Editing a minibinder against an adenine-specific DNA methyltransferase

Target, the methyltransferase: MNTIFIGGSRHVSRLPIEVKKRLDNVIASHHQVIVGDANGADKAVQKHFLDAHYSNVTVFCSGDAPRNNLGSWTTHHVDVPKGTKGFQFYAAKDREMAREADFGLMIWDGKSPGTVLNVLRLVQEGKISVLFNVPDKLAVNVKTVDQYRDFIQRCDPAFRADLRERATSQEWSLVESDPQASLLDHDVSTGAGADRNIEPQIAPQSAATIETLNAALTSGDAAQIIDALGAIARDRGMSQVARETGLARESLYRSLDAGGNPEFMTVMKVLSSLGVRLEARQRDPSPLAAAV

Starting binder, 85 residues: DESDDDLSPEQIKERDKRWAEEDRRELLGLDDTPDDRAKKLKNKQGLAADYYEALESGDLQLLEFLYTMNGKENTMRTAEEIRAA

Predicted structure:
């Protein structure tokens, strides 16, 4: 039995057909739904479940009474610290919903920072969500911090700044664990003073990581080399490597997975994204006999 | 700002009829360009890849969720897609 956090943008009043199909599948599978009380997507989702006579719904609200509860469902009232105002007042229920849910479905108008922050809150809990982009009429699964970083790197800088401002430091800390992401907040305002981060997407590999790769290269076994590259790329984050190489994430998984056969150009692109170059060396002569 | 609350019953009925036809066309892809079809195919391949990763991990709860959210058509690979992997 799954509890699904369904949320979305306040300006989505009409659910796309692809979203309605997903809601119908939720009904058919008897999942528990938690949904907010806002206008827009929350209200439209509520109306869909009302029209279907679906009872496995709980409406969350910050404070004493929900703004909308169309189906007269059970309500969950989230206590809000005294003095909390504006966006942070309503965000209190969103944080509780992300903790309570197993998974998320987020209906995004392409503009709302709150909807994208709910994806971050679910990622922070190690939970997958489906982010449906209403303008594009397409859905993506977002589970990992790397997937989230990749997504927001494709957004406008002003939108990323708005996300950062609205998130707590604790929520944003996962995004900032990537040195490239954390440097965006500091470098926007000062060019000269921030030159120490000139190469924002290339960080040195550890000596242990380089030694592991060199051991694979020395073996002369292509399969071992591919396995070593795959392990390093997965550790860095496949979404980040895909972005840096210009490769589709799915192609990168296939190429660097067990039994993969990447083209040499793919291998070179991956090495470049990892901050590594190849150097030809003549083979060493046989070691001295332990002689004597 | 164009909510149900601002419309007469007759206006709501006409809107719903128009919306049903728009939904039908969208579901069938009748207005898709070649670029739209390519984007949808790439998106489907990504959703299917996520499903197969969950299958390999044996996470049954996640599998049920992904099947619910993305449907059979976005969780099955064709024979051609499998061979390309």

The site combines a target helix running through I17, K21, R22 and N25 with strands carrying the hydrophobic I4, F103, L105, I128 and V130, and a strand from K137 to N141. The binder's first helix brings acidic side chains to the target's R14, K20 and K137. Its second helix meets the target's L138, A139 and N141, and its third lies across the hydrophobic patch.

All structures here are computer models, and every binding outcome is predicted from them rather than measured. Each variant is made from, and compared with, the best design so far, called the working design.

1. What does L27A do to the starting binder? L27, in the first helix, grazes the target's E18 and K21. Result: By the model, the chance of binding is about the same, and the edit is dropped. Alanine makes no lasting contact, and the salt bridge from binder E73 to target K21 disappears. Neither interaction seems to have contributed much.

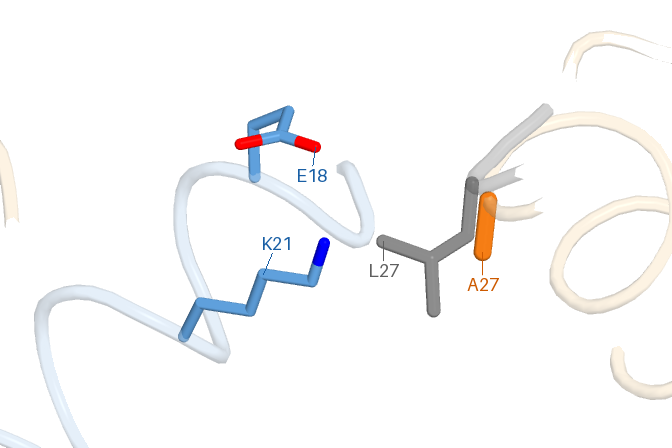
L27A near target E18 and K21, with the old side chain gray, the new one orange and target residues blue. The close-ups each come from a single predicted structure, whose polar contacts are dashed; the text goes by what most predictions agree on, which may be fewer bonds.

2. How does D4E+L66M fare? D4, in the binder's opening loop, brushes target K47, while L66, in the third helix, lightly meets target I128 and N141. Result: The model sees little difference, so neither edit is kept. E4 remains marginal, M66 settles against target N141, and binder Q61 gains a hydrogen bond to target D102. These extra contacts bring no clear predicted benefit.

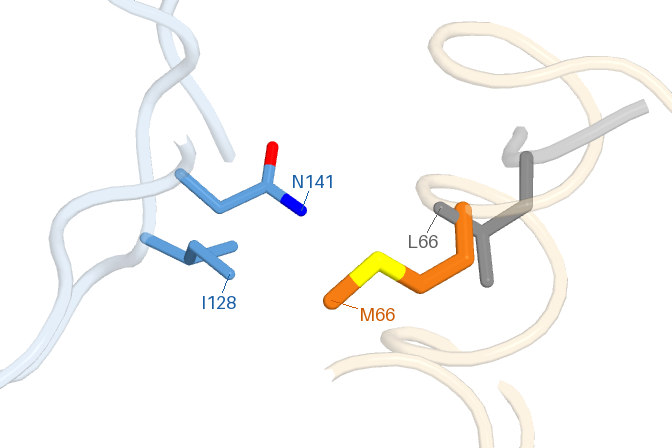
L66M beside target I128 and N141.

3. What follows from G46V+N70L? G46, in the second helix, has no regular target contact, and N70, at the end of the third, skims target R22 and N141. Result: This variant is more likely to bind, by the model, and becomes the working design. Neither new side chain holds a contact, but the binder repositions. Its L47 now rests on target A139, and its Q61 hydrogen-bonds to target D102 and makes a backbone hydrogen bond with target N2. The benefit may be indirect, through how the helices sit, and cannot be assigned to either edit alone.

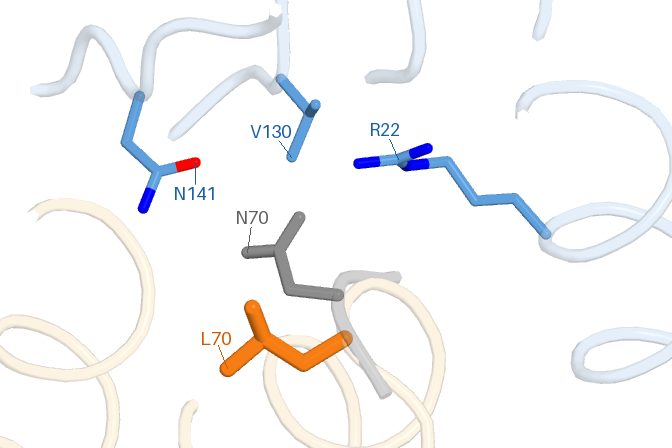
N70L with target R22, V130 and N141.

4. What about L27V? In the working design, L27 lies against target I17 and K21. Result: Binding is about as likely as before in the model, and leucine stays. The shorter valine reaches only I17. As the binder shifts, it loses the backbone hydrogen bond between its Q61 and target N2, and the salt bridge between its E73 and target K21. As with alanine, shortening this side chain appears to cost little.

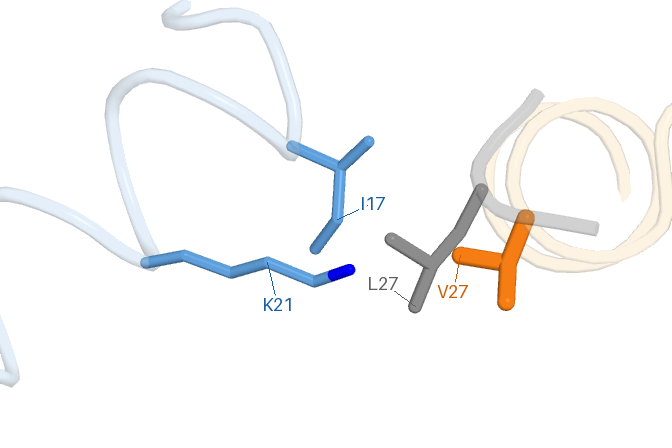
L27V near target I17 and K21, with the old binder overlaid on the new pose.

5. How does L62F+T68S compare? Both positions are in the third helix. L62 contacts target F103 and I128, while T68 touches target N25, V26 and H31 and hydrogen-bonds to N25 and H31. Result: The model finds the pair less likely to bind, and it is discarded. F62 keeps leucine's partners. S68 keeps the hydrogen bonds and adds one to target S29, but no longer fits snugly against H31. The binder also moves, taking its L47 off target A139 and V140. Phenylalanine's bulk or the loss of threonine's methyl group could be responsible; this variant cannot separate them.

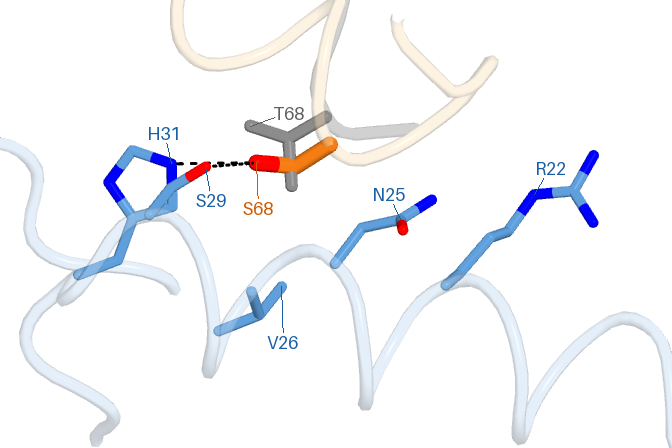
T68S among target R22, N25, V26, S29 and H31.

6. What happens with K39F? K39, in the second helix, makes only glancing contact with target L138. Result: The predicted likelihood of binding hardly moves, and the edit is not adopted. The binder adjusts and the ring lies against L138, a reasonable hydrophobic pairing, but one that seems too peripheral to matter.

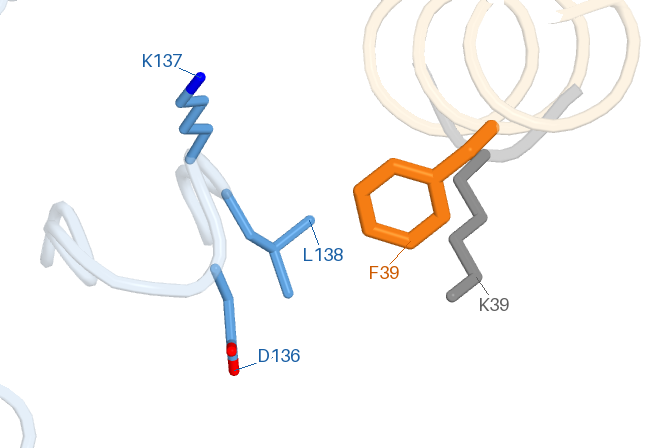
K39F beside target D136, K137 and L138.

7. How does K39E+E64N turn out? The first edit reverses the charge near target L138, and the second replaces a third-helix glutamate that leans on target H31. Result: It is neither more nor less likely to bind, by the model, so the working design stands. In a shifted pose, E39 contacts L138, N64 only brushes target N2 and H31, and binder E22 sits closer against target R14. Together with K39F, this suggests that position 39 accepts very different chemistries.

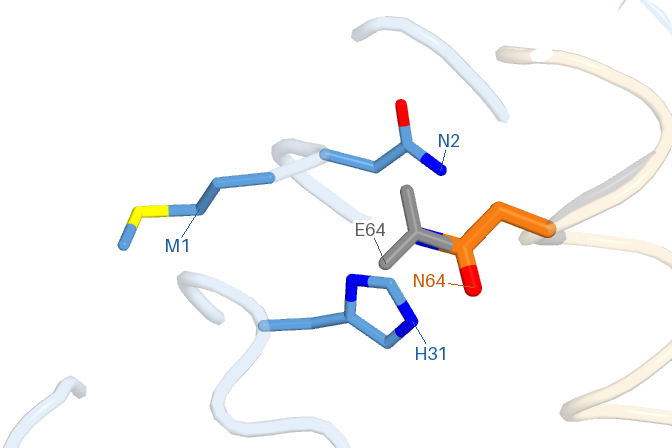
E64N near target M1, N2 and H31.

8. What is the effect of L47M+F65L? L47, in the second helix, lies along target A139, V140 and N141. F65, in the third, covers target I4, F103, I128 and V130. Result: Binding becomes less likely in the model, and both edits are set aside. M47 keeps the same partners, but L65 leaves I128 and V130 and sits by target N2, I4, D102 and F103. Binder Q61 and L62 also lose their hold on F103. A leucine too small to span the patch is a plausible cause, although L47M may contribute.

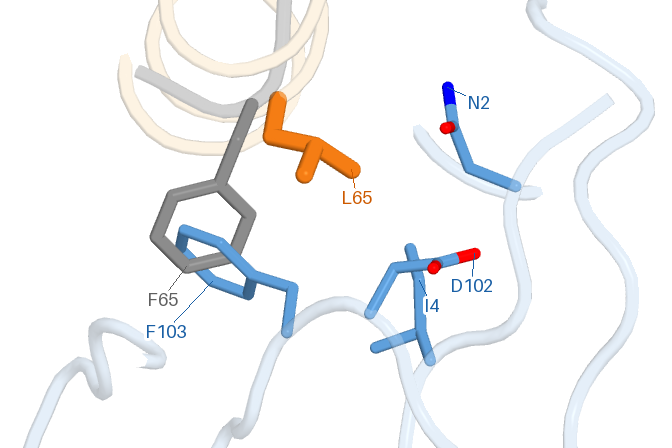
F65L with target N2, I4, D102 and F103, the old binder overlaid on the new pose.

9. What does G71N bring? G71, in the loop after the third helix, just reaches target N25. Result: By the model, this variant is less likely to bind, so glycine remains. N71 only grazes target K21. The binder resettles, with its K39, N43 and V46 gaining contacts along the target's K137–V140 stretch while its L47 leaves A139 and V140. The contacts give no clear explanation, but the turn may depend on glycine's backbone freedom.

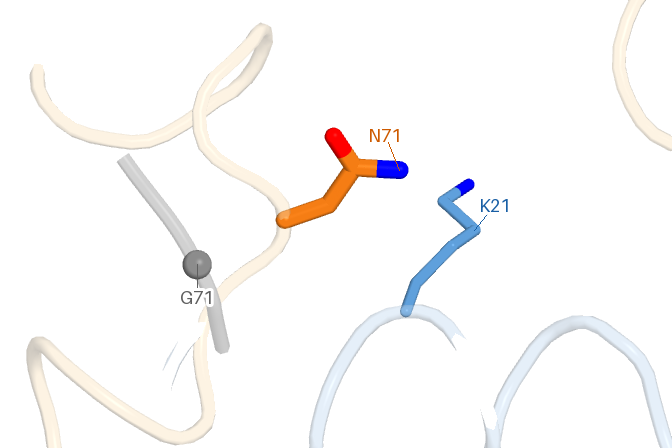
G71N near target K21, with the old binder overlaid on the new pose.

10. How does N43D perform? N43, in the second helix, rests against target L138 and hydrogen-bonds to the backbone of target A139. Result: The modelled chance of binding falls, and the edit is rejected. D43 makes only faint contact with those residues, and the hydrogen bond is gone. Binder L47 slips off target A139 and V140, and binder M69 loses its backbone hydrogen bond with target R22. Aspartate has asparagine's shape but lacks its hydrogen-bond donor, which probably matters beside a strand's carbonyl groups.

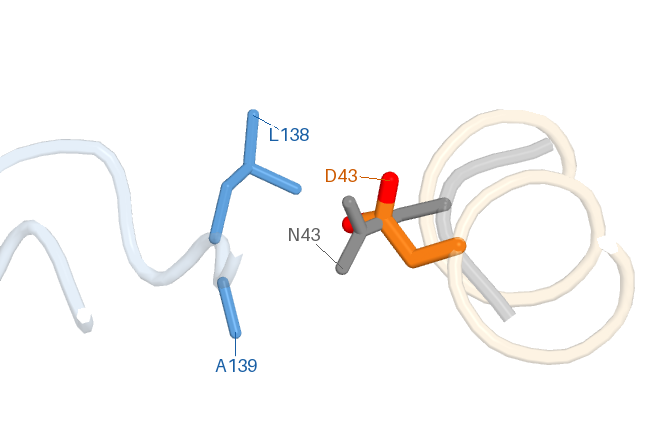
N43D beside target L138 and A139.

11. What does a larger side chain do in L27F? The leucine being replaced contacts target I17 and K21. Result: The model rates binding as roughly equally likely, and the working design is unchanged. F27 touches the same residues. In the altered pose, binder K42 forms a salt bridge with target E250 and binder A49 meets target Y253, with no evident gain. Small, branched and aromatic hydrophobic residues all seem acceptable at position 27.

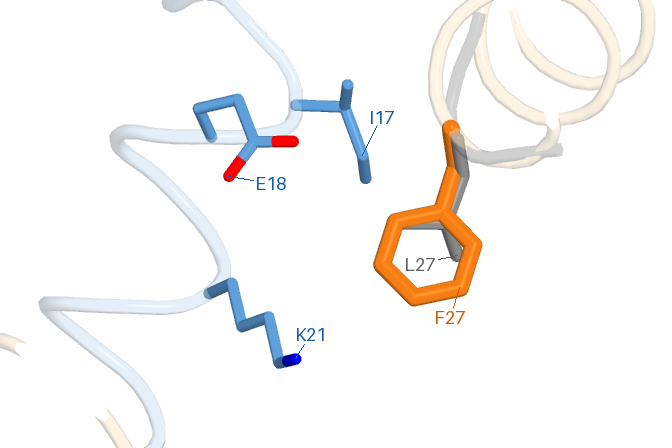
L27F near target I17, E18 and K21, with the old binder overlaid on the new pose.

12. What comes of N43M? This puts a hydrophobic side chain in place of the asparagine that touches target L138 and bonds to the A139 backbone. Result: The variant is predicted to be less likely to bind, and asparagine stays. M43 lies against both residues but makes no hydrogen bond. Binder L47 loses target V140, and new second-helix contacts with target R249 and E250 do not compensate. Both replacements at 43 lose the bond to A139, which suggests that the amide anchors this helix.

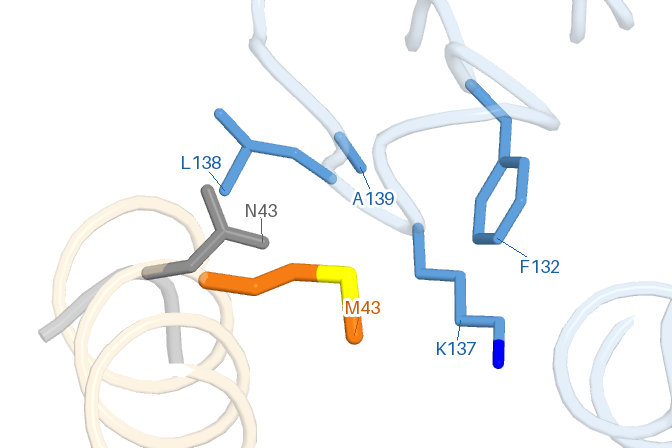
N43M among target F132, K137, L138 and A139, with the old binder overlaid on the new pose.

13. How does D50E fare? D50, in the second helix, touches and hydrogen-bonds to target N141. Result: No real change in the likelihood of binding is predicted, and the edit is left behind. The longer E50 still touches N141 but without the hydrogen bond. Binder K39 and N43 gain bonds to the backbone of target D136 and K137, possibly offsetting the loss. Binder L47 leaves target A139 and V140 here too, so that separation alone is unlikely to explain the earlier declines.

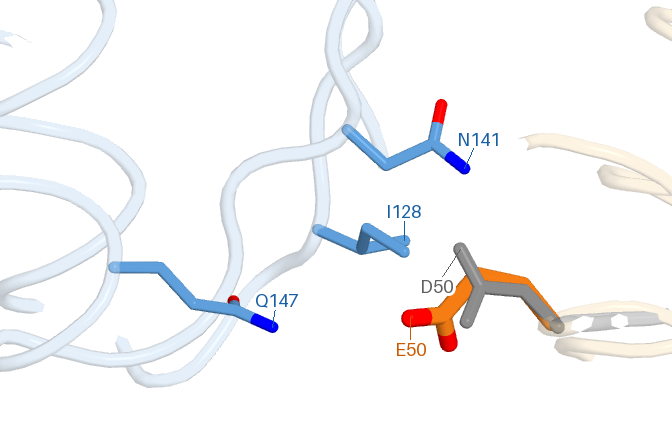
D50E near target I128, N141 and Q147, with the old binder overlaid on the new pose.

14. What happens with M69F? M69, in the third helix, contacts target R22, L105 and V130 and makes a backbone hydrogen bond with R22. Result: The model judges this variant more likely to bind, and it becomes the working design. F69 keeps those neighbors, also reaches target I4, V26, F103 and G104, and makes its backbone hydrogen bond with N25 instead. As the binder reseats, its D59 forms a salt bridge with target K143 and its Q61 bonds to the target's G126 backbone, while its L27 leaves target I17. The broad, rigid ring probably fills the hollow between the target's helix and strands better than methionine does.

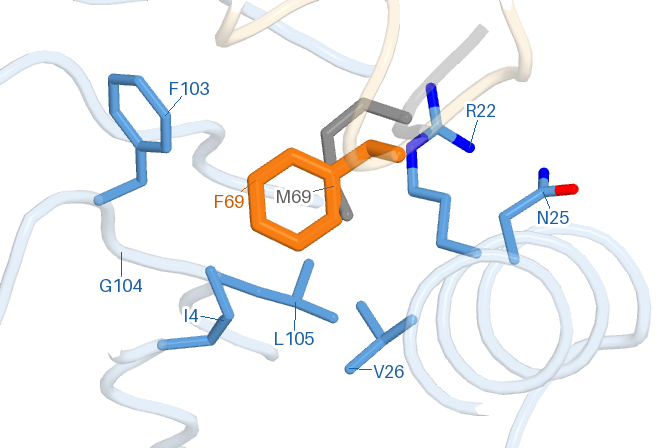
M69F among target I4, R22, N25, V26, F103, G104 and L105.

15. What does E2A+L62E do? E2, near the binder's N-terminus, brushes target S13, and L62 now rests on target I128. Result: By the model, the odds of binding stay about level, so neither edit is carried forward. A2 has no persistent contact. E62 keeps I128 and adds a salt bridge to target K143, while in the shifted pose binder D50 loses its hydrogen bond to target N141. Position 62 probably lies at the rim of the patch, where a charged tip can be accommodated.

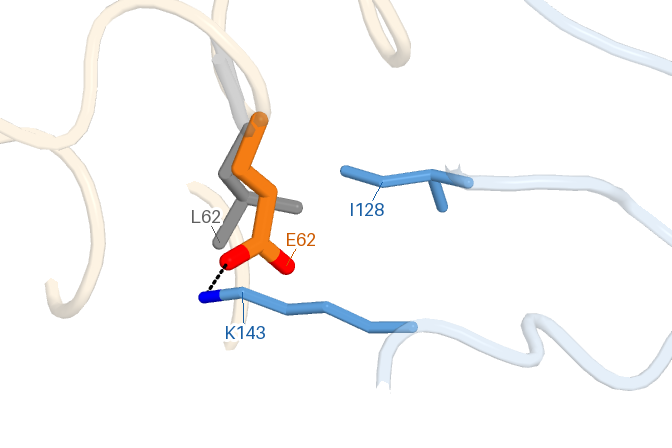
L62E beside target I128 and K143, with the old binder overlaid on the new pose.

16. What about T75V? T75, in the fourth helix, makes no sustained contact with the target. Result: Binding is no more or less likely in the model, and threonine is retained. Valine also stays clear of the target, so exchanging a hydroxyl for a methyl group presumably has little to act on.

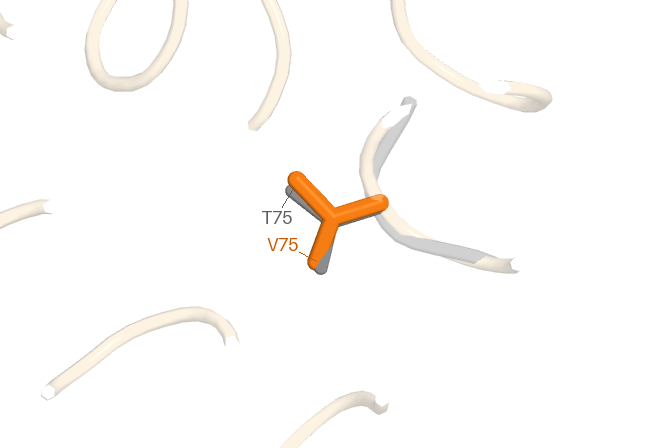
T75V, with no target residue close enough to be drawn.

The best design overall is variant 14, which carries G46V+M69F+N70L. By the model, it is far more likely to bind than the starting binder, and its interface is predicted with confidence.

Final sequence: DESDDDLSPEQIKERDKRWAEEDRRELLGLDDTPDDRAKKLKNKQVLAADYYEALESGDLQLLEFLYTFLGKENTMRTAEEIRAA

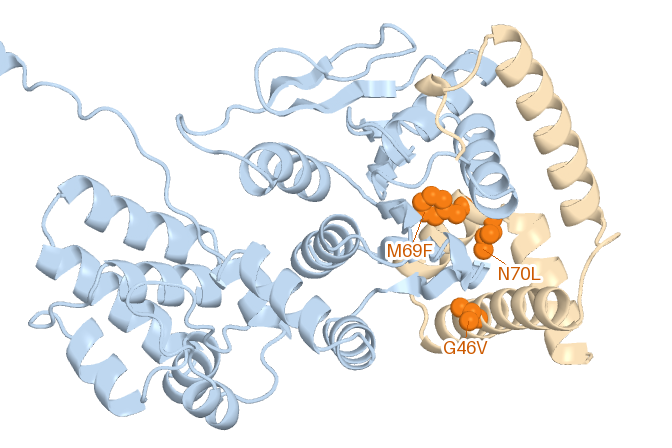
The final complex, with the target pale blue, the binder pale orange and side chains that differ from the start shown as orange spheres.

The predictions favor large aromatic side chains on the binder's third helix. F69 fills the space lined by target I4, R22, V26, F103, L105 and V130, and is the only edit to improve the prediction on its own. F65 covers target F103, I128 and V130 beside it. On the second helix, they favor asparagine at 43, bonding to the backbone of target K137 and A139. V46 and L70 are favored as a pair, for reasons the contacts leave unclear.

Around this core, the modelled interface pairs binder acids with target bases: E22 and D23 with R14, D23 with K20, E26 with K137, and D59 with K143. Binder W19 also contacts target R14. These residues are never edited, so their individual worth is untested. Binder positions 27, 39, 50 and 75 tolerate the substitutions tried, and added peripheral contacts tend to bring little.

The predictions argue against replacing the binder's N43 with aspartate or methionine, or its G71 with asparagine. They also disfavor L47M+F65L and L62F+T68S, though the responsible edit in each pair is unresolved.